# Mutating a nanobody against a HicA-family toxin

The target was a bacterial addiction module toxin of the HicA family: MIHHLKNTPVRKLIRALEQDGFQYRKRKGSQRVYRHPDGRRVVIHYYHAKDTLPPGTLKSFLDGTKWNIDDLKRLRLRRTS

The starting binder was a nanobody (VHH): QVQLVESGGGLVQAGGSLRLSCAASGSSFYISASGWYRQAPGKERELVAAIFHNSYAEYADSVKGRFTISRDNAKNTVYLQMNSLKPEDTAVYYCNFIPIRYRRGSPIVKKYWGKGTPVTVSS

Predicted starting complex, target first:
């Protein structure tokens, strides 16, 4: 999963969170917290929307989203088929 | 609007099994998560099991190994198989669905709750 997204700009990750129904909750500097009504919570840390996440940070982000490959396709983070 | 219909509750002896069903009706939509909660008299409602779109399931520690949540996406139905039931499992069980709808490209997310189905486990 991680290798599919390692060069993905944060702006696309945020768009995908919003399309999946996550709601922005708070900001502290470069840290932003998103919560989903189903109980999921994701923290994302960046300075510019064009930034990418390092592998360890990207893994932590994806673990919070519970996204699988089908979710990446549905959210337009990966090409279908 | 989403309407939820629960079934499968009732009275059962300790050690027995029940299978709860919760069917969602309404417009076609994406379900981000579904789950079962329970509330015993005088207690707060607690999560029993949740299942996400990716089929990842979470369970309360008190039911791990005994209860299994599953989902039939074609029927918009979520199930809770409850095995090795204990008197402590006595409660009203509520299902919930968390659909995502889109209006002008914007997601709308709302929790829907069933009316509850009582489960009584006798010793």
């Amino acid at each position: 999963m991680i290798h599919h997204l390692k060069n993905t700009p944060v702006r696309k990750l945020i768009r995908a969170l919003e399309q999946d129904g996550f709601q922005y909750r708070k900001r502290k500097g470069s840290q932003r917290v998103y919560r989903h009504p189903d109980g999921r919570r994701v923290v994302i840390h960046y300075y510019h929307a064009k930034d990418t996440l390092p592998p360890g940070t990207l893994k932590s982000f994806l673990d919070g989203t519970k996204w699988n490959i089908d979710d990446l396709k549905r959210l337009r983070l990966r090409r279908t088929s | 609007q989403v309407q939820l219909v629960e079934s499968g509750g009732g009275l059962v002896q300790a050690g027995g099994s029940l299978r709860l069903s919760c069917a969602a009706s309404g417009s076609s939509f994406y379900i981000s998560a579904s789950g079962w909660y329970r509330q015993a008299p005088g207690k707060e409602r607690e999560l029993v099991a949740a299942i996400f779109h990716n089929s990842y399931a979470e369970y309360a520690d008190s039911v791990k190994g005994r209860f299994t949540i599953s989902r039939d996406n074609a029927k918009n139905t979520v199930y809770l198989q409850m095995n090795s039931l204990k008197p402590e499992d006595t409660a009203v069980y509520y299902c919930n669905f968390i659909p995502i709808r889109y209006r002008r490209g914007s997601p709308i997310v709302k929790k829907y709750w069933g009316k509850g189905t009582p489960v009584t486990v006798s010793s």

Residues are numbered sequentially along each chain, not by an antibody convention. Binding was never measured, and every structure and effect described here is a computational prediction.

## The site

The target site combined helical residues (E18, Q19, D20, D71, R74, L75), strand residues (H36, R40) and loop residues (G21, P37, D38, K66, W67, N68).

In the starting model, the binder's CDR1 hydrogen-bonded to target D71 and R74 through Y30, and to target D38 through S32. In CDR2, F52 lay against target D38, R40 and K66. CDR3 covered target Q19, D20, G21, P37 and D38. Each mutant below carried mutations in the binder and was compared with the incumbent, the best design at that point.

## R101Y

R101Y in CDR3 was predicted to be neutral and was not kept. Neither arginine nor tyrosine made steady contact with the target, which may explain why removing the charge mattered little.

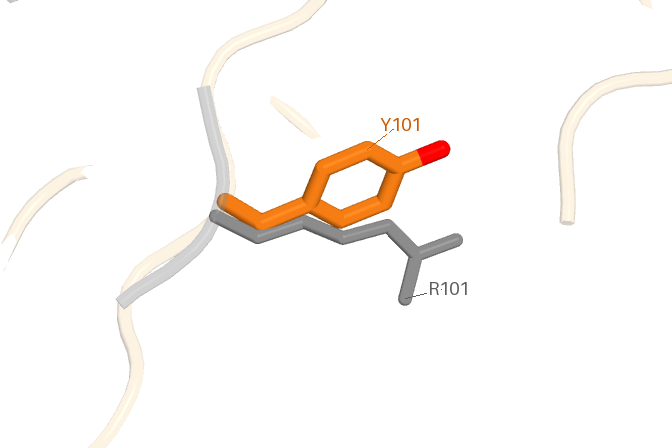
R101Y, with the old side chain gray and the new one orange; target residues, blue in close-ups, are too distant to appear here. Throughout, dashed lines are the polar contacts of just the one model drawn; the text follows the consensus of the predictions, so the two can differ.

## G105Y

G105Y in CDR3 gave a poorer predicted binder. The glycine backbone had hydrogen-bonded to target Q19, whereas the mutant could not be placed reliably. Glycine permits backbone angles that tyrosine disfavors, and the loop may have needed them.

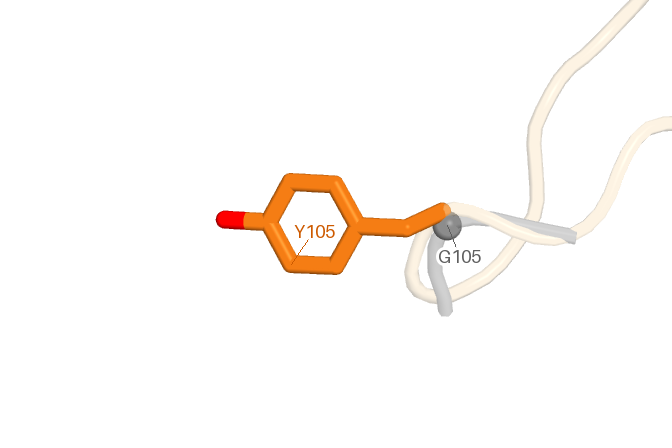
G105Y, with no target residue near enough to draw.

## I100Y

I100Y, also in CDR3, was predicted to be deleterious. Isoleucine had rested against target D20, but with tyrosine the binding mode became uncertain. The ring may have been too large for this space.

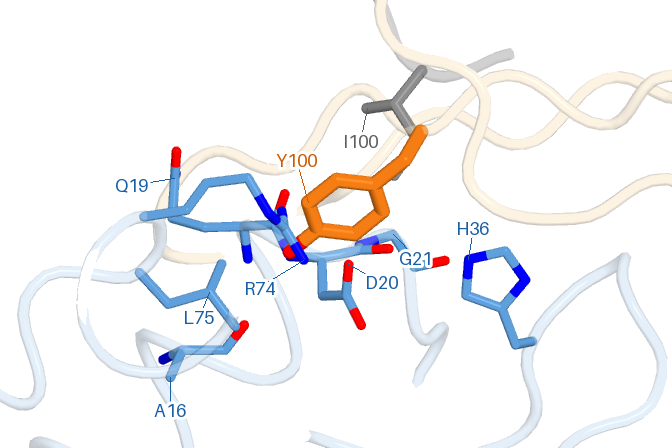
I100Y overlaid on the incumbent's pose, near target Q19, D20, H36 and R74.

## Y102L

The CDR3 mutant Y102L was a poorer predicted binder. Tyrosine had lain against target Q19 and hydrogen-bonded to its backbone. Leucine has less reach and no hydroxyl, a plausible reason why no dependable complex emerged.

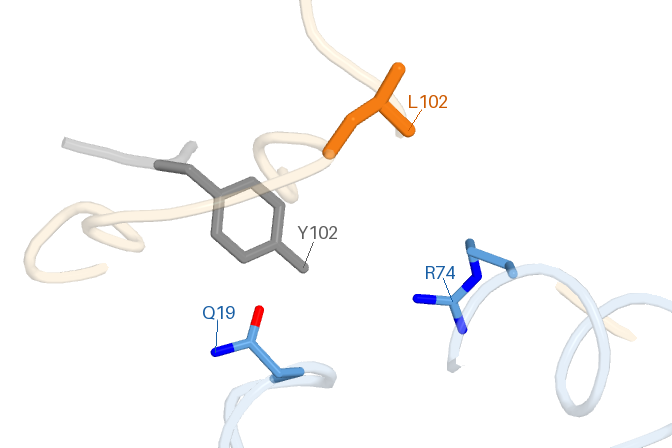
Y102L overlaid on the incumbent's pose, with target Q19 and R74.

## I98A/Y102F

Together, I98A/Y102F were predicted to be deleterious. Alanine shortened a CDR3 side chain that had touched target D38, and phenylalanine removed the hydroxyl bonded to the target Q19 backbone. The mutant's placement was uncertain, and neither mutation could be blamed separately.

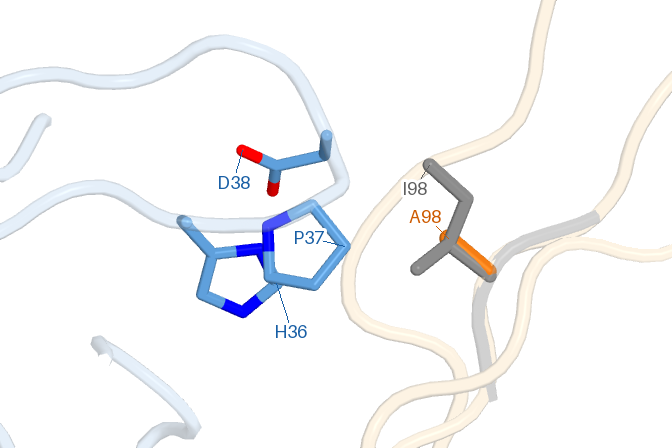
I98A overlaid on the incumbent's pose, with target H36, P37 and D38.

## A33L

A33L in CDR1 yielded a poorer predicted binder. Alanine had sat against target D38, while the mutant had no well-defined position on the target. A branched hydrophobic group may have been ill suited to that acidic neighbor.

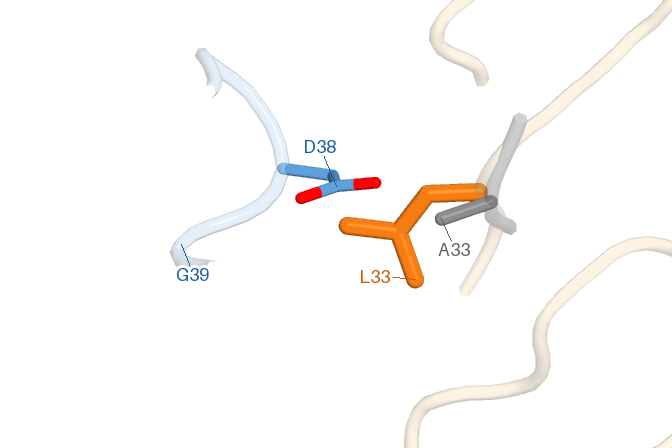
A33L overlaid on the incumbent's pose, with target D38 and G39.

## A33R

A33R was predicted to be strongly beneficial and became the incumbent. Arginine kept the contact with target D38 and added a hydrogen bond to its backbone. The binder also shifted, and its V109 met target H36.

Given the leucine result, size alone was an unlikely explanation. A flexible, positively charged hydrogen-bond donor probably suited this acidic spot better.

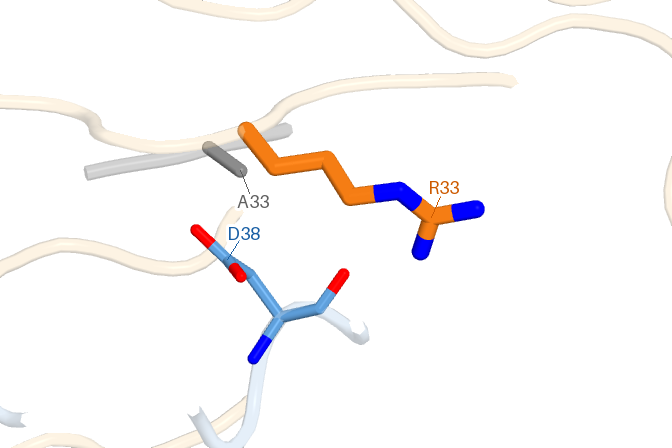
A33R beside target D38.

## F52T

F52T in CDR2 produced a far poorer predicted binder. The ring had spanned target D38, R40 and K66, but threonine held no steady contact. Binder N54 and Y56 also lost their packing against target K66. Although some contacts formed elsewhere, these losses suggested that the ring supported the surrounding loop.

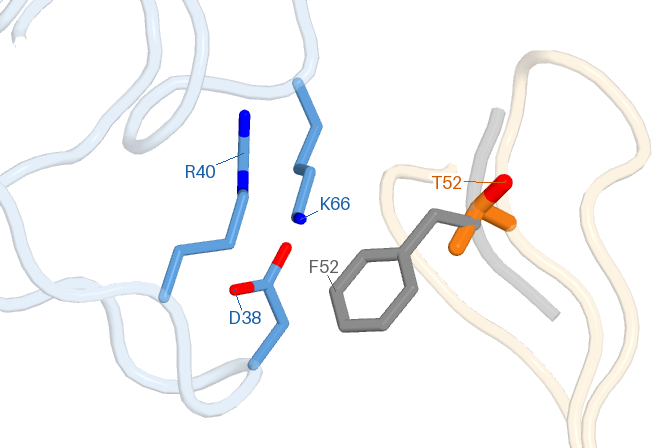
F52T with target D38, R40 and K66.

## F52Y

The predicted effect of F52Y was neutral, so the incumbent stood. Tyrosine preserved the ring's contacts with target D38, R40 and K66 and added a hydrogen bond to the D38 backbone. That bond may only have repaid the cost of taking a hydroxyl out of water.

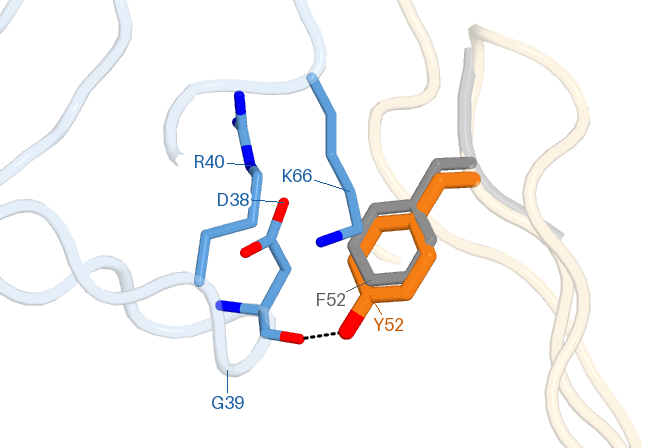
F52Y with target D38, G39, R40 and K66.

## N54F

N54F in CDR2 was predicted to be deleterious. Asparagine had fitted against target K66 and N68 and hydrogen-bonded to the K66 backbone. Phenylalanine, whose side chain cannot form that bond, made no lasting contact, and binder V109 lost touch with target H36.

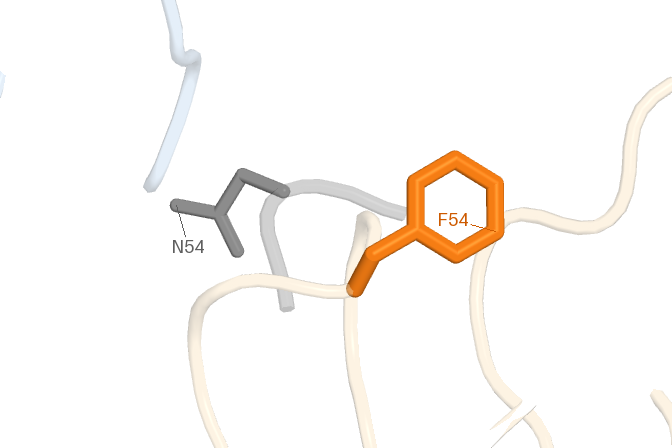
N54F with the old binder overlaid on the new pose and no target residue close enough to draw.

## Y30I/F52Y

Y30I/F52Y gave a better predicted binder, and both mutations were carried forward. I30 still touched target R74 but gave up tyrosine's hydrogen bonds to D71 and R74. Y52 lay against target R40 and K66, no longer against D38. Elsewhere, binder Y102 gained a hydrogen bond to target R74, while binder H53 settled against target D71 and bonded through its own backbone to N68. The side chain of binder N54 lost its bond to the target K66 backbone.

Because F52Y alone had been neutral, the gain probably required Y30I, perhaps by letting neighboring contacts rearrange. Whether Y30I would have sufficed alone was not tested.

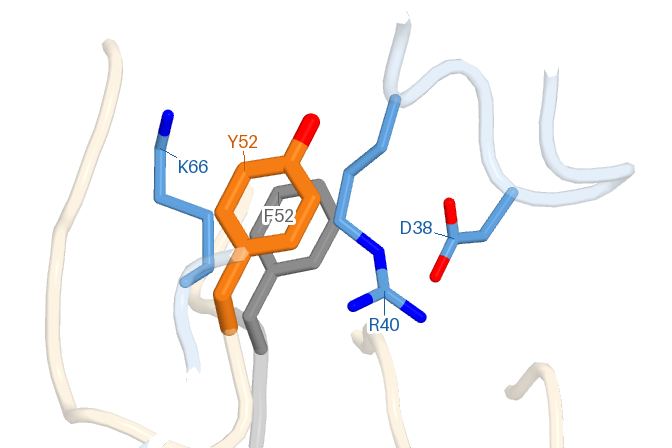
The F52Y mutation of this pair, with target D38, R40 and K66.

## P99V

P99V in CDR3 was predicted to be beneficial and joined the incumbent. Neither residue touched the target steadily, so the contacts did not explain the gain. Releasing proline's backbone constraint was one possible cause.

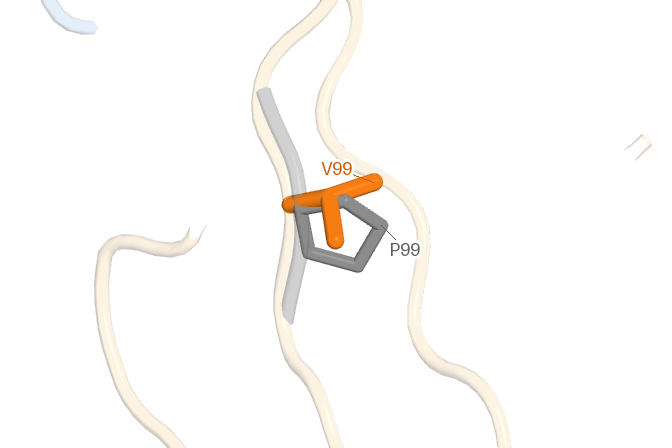
P99V, with no target residue within drawing range.

## Y52K

Y52K was predicted to be strongly deleterious. Lysine kept none of tyrosine's contacts with target R40 and K66, and their like charges may have repelled it. Binder H53 moved from target N68 to R40 and K66, and a main-chain hydrogen bond between binder N54 and target K66 disappeared.

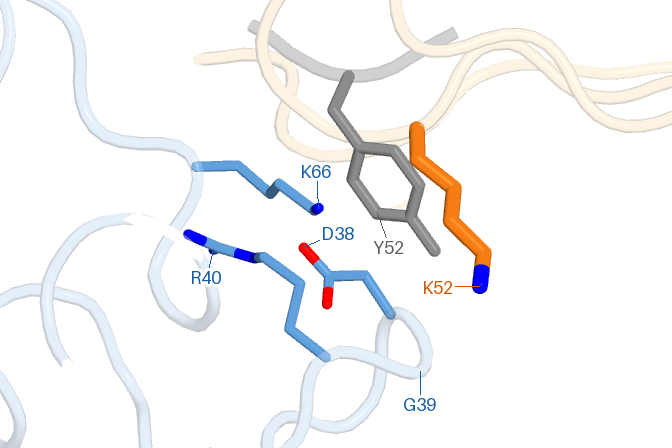
Y52K with target D38, G39, R40 and K66.

## Y52E/N54Y

The Y52E/N54Y mutant was a far poorer predicted binder. The original residues had engaged target R40, K66 and N68, and without them no reliable arrangement was found. Glutamate might seem a natural partner for a basic patch, but it did not sustain this mutant. Its effect could not be separated from that of N54Y.

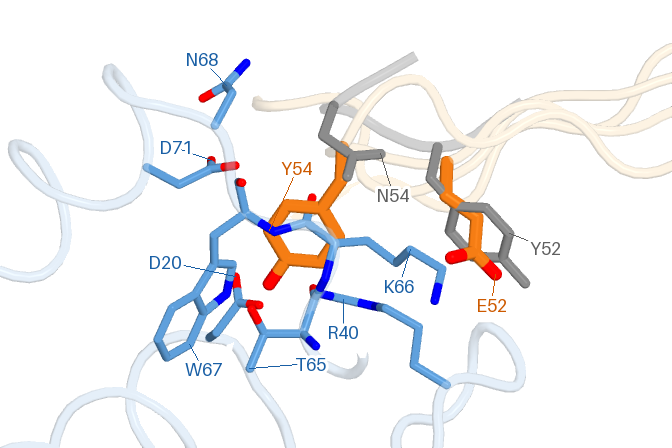
Y52E/N54Y overlaid on the incumbent's pose, near target R40, K66, N68 and D71.

## I100V

I100V was predicted to be neutral and was not retained. Isoleucine had pressed against target D20, whereas valine only grazed Q19, D20 and H36. Taken with I100Y, this suggested that the position tolerated slight trimming more readily than a large ring.

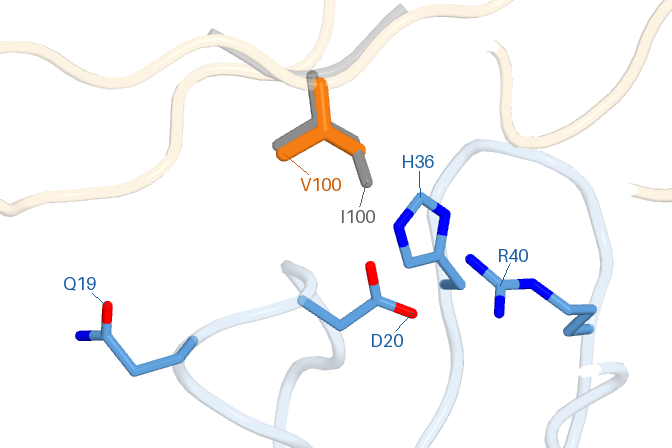
I100V with target Q19, D20, H36 and R40.

## I100L/Y102F

I100L/Y102F made a poorer predicted binder. Leucine maintained the contact with target D20, but phenylalanine merely brushed target Q19 and R74, where tyrosine had formed hydrogen bonds. Binder K111 lost its bond to the target P37 backbone, while Y52 gained one to that of D38. The missing hydroxyl was a plausible cause, although Y102F was never tested alone.

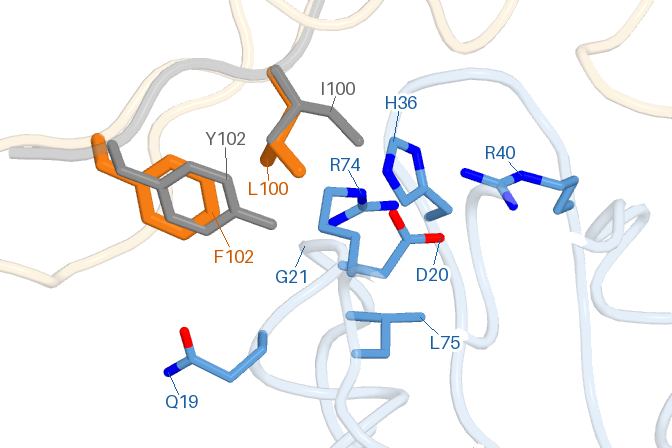
I100L/Y102F near target Q19, D20, H36 and R74.

## I30P/Y52S

The pair I30P/Y52S was predicted to be strongly deleterious. I30 had contacted target R74 and Y52 had covered target R40 and K66, but the mutant could not be positioned with confidence. Loss of the ring fitted the earlier pattern at position 52, though proline may also have distorted CDR1.

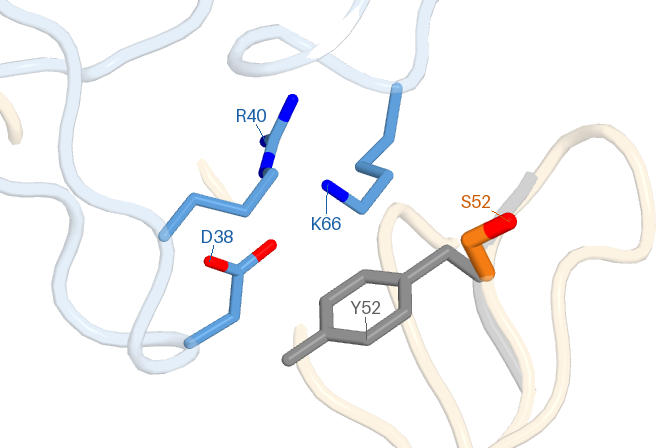
Y52S overlaid on the incumbent's pose, with target D38, R40 and K66.

## P107K

With P107K in CDR3, the design became a far poorer predicted binder. Proline had nestled against target Q19 and G21, and the lysine mutant had no trustworthy binding mode. A long, charged side chain may have sacrificed both the close fit and the loop's rigidity.

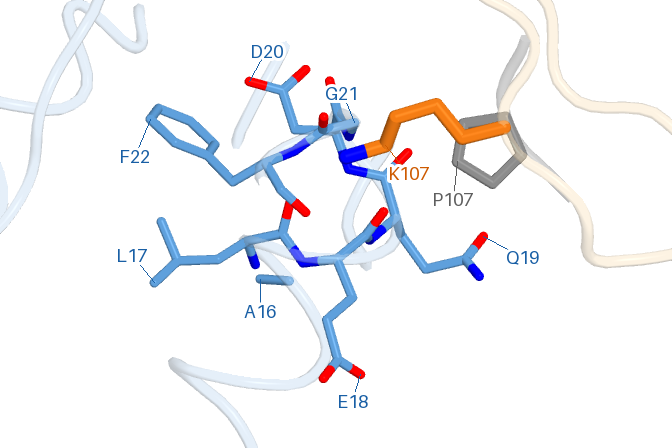
P107K overlaid on the incumbent's pose, with target residues A16 through F22.

## Y30I/A33R/F52Y/P99V

The best design overall carried Y30I/A33R/F52Y/P99V: QVQLVESGGGLVQAGGSLRLSCAASGSSFIISRSGWYRQAPGKERELVAAIYHNSYAEYADSVKGRFTISRDNAKNTVYLQMNSLKPEDTAVYYCNFIVIRYRRGSPIVKKYWGKGTPVTVSS

It was a far better predicted binder than the starting nanobody, and its interface was modelled with confidence.

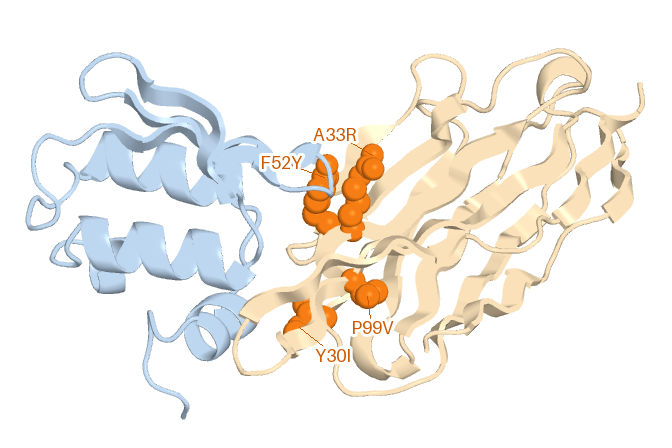
The final complex, with the target pale blue, the binder pale orange and the mutated side chains as orange spheres.

## What this target wants from a binder

Around target D38, the predictions favored arginine at binder position 33, the mutation behind the largest gain, alongside the hydrogen-bonding S32 and the aliphatic I98. Against target R40 and K66, they favored an aromatic ring at position 52, with H53, N54 and Y56 completing the contacts to target K66, N68 and D71. Isoleucine at position 30, beside target R74, was favored in combination with Y52.

In CDR3, the preferred residues were isoleucine or valine at 100 near target D20, tyrosine at 102 to bridge target Q19 and R74, and proline at 107 against target Q19 and G21. V109 and K111 covered target P37. Valine at 99 helped without any steady contact.

The predictions argued most strongly against losing the ring at 52 or putting lysine at 107. They also disfavored leucine at 33 or 102, and bulky aromatic side chains at 54, 100 or 105.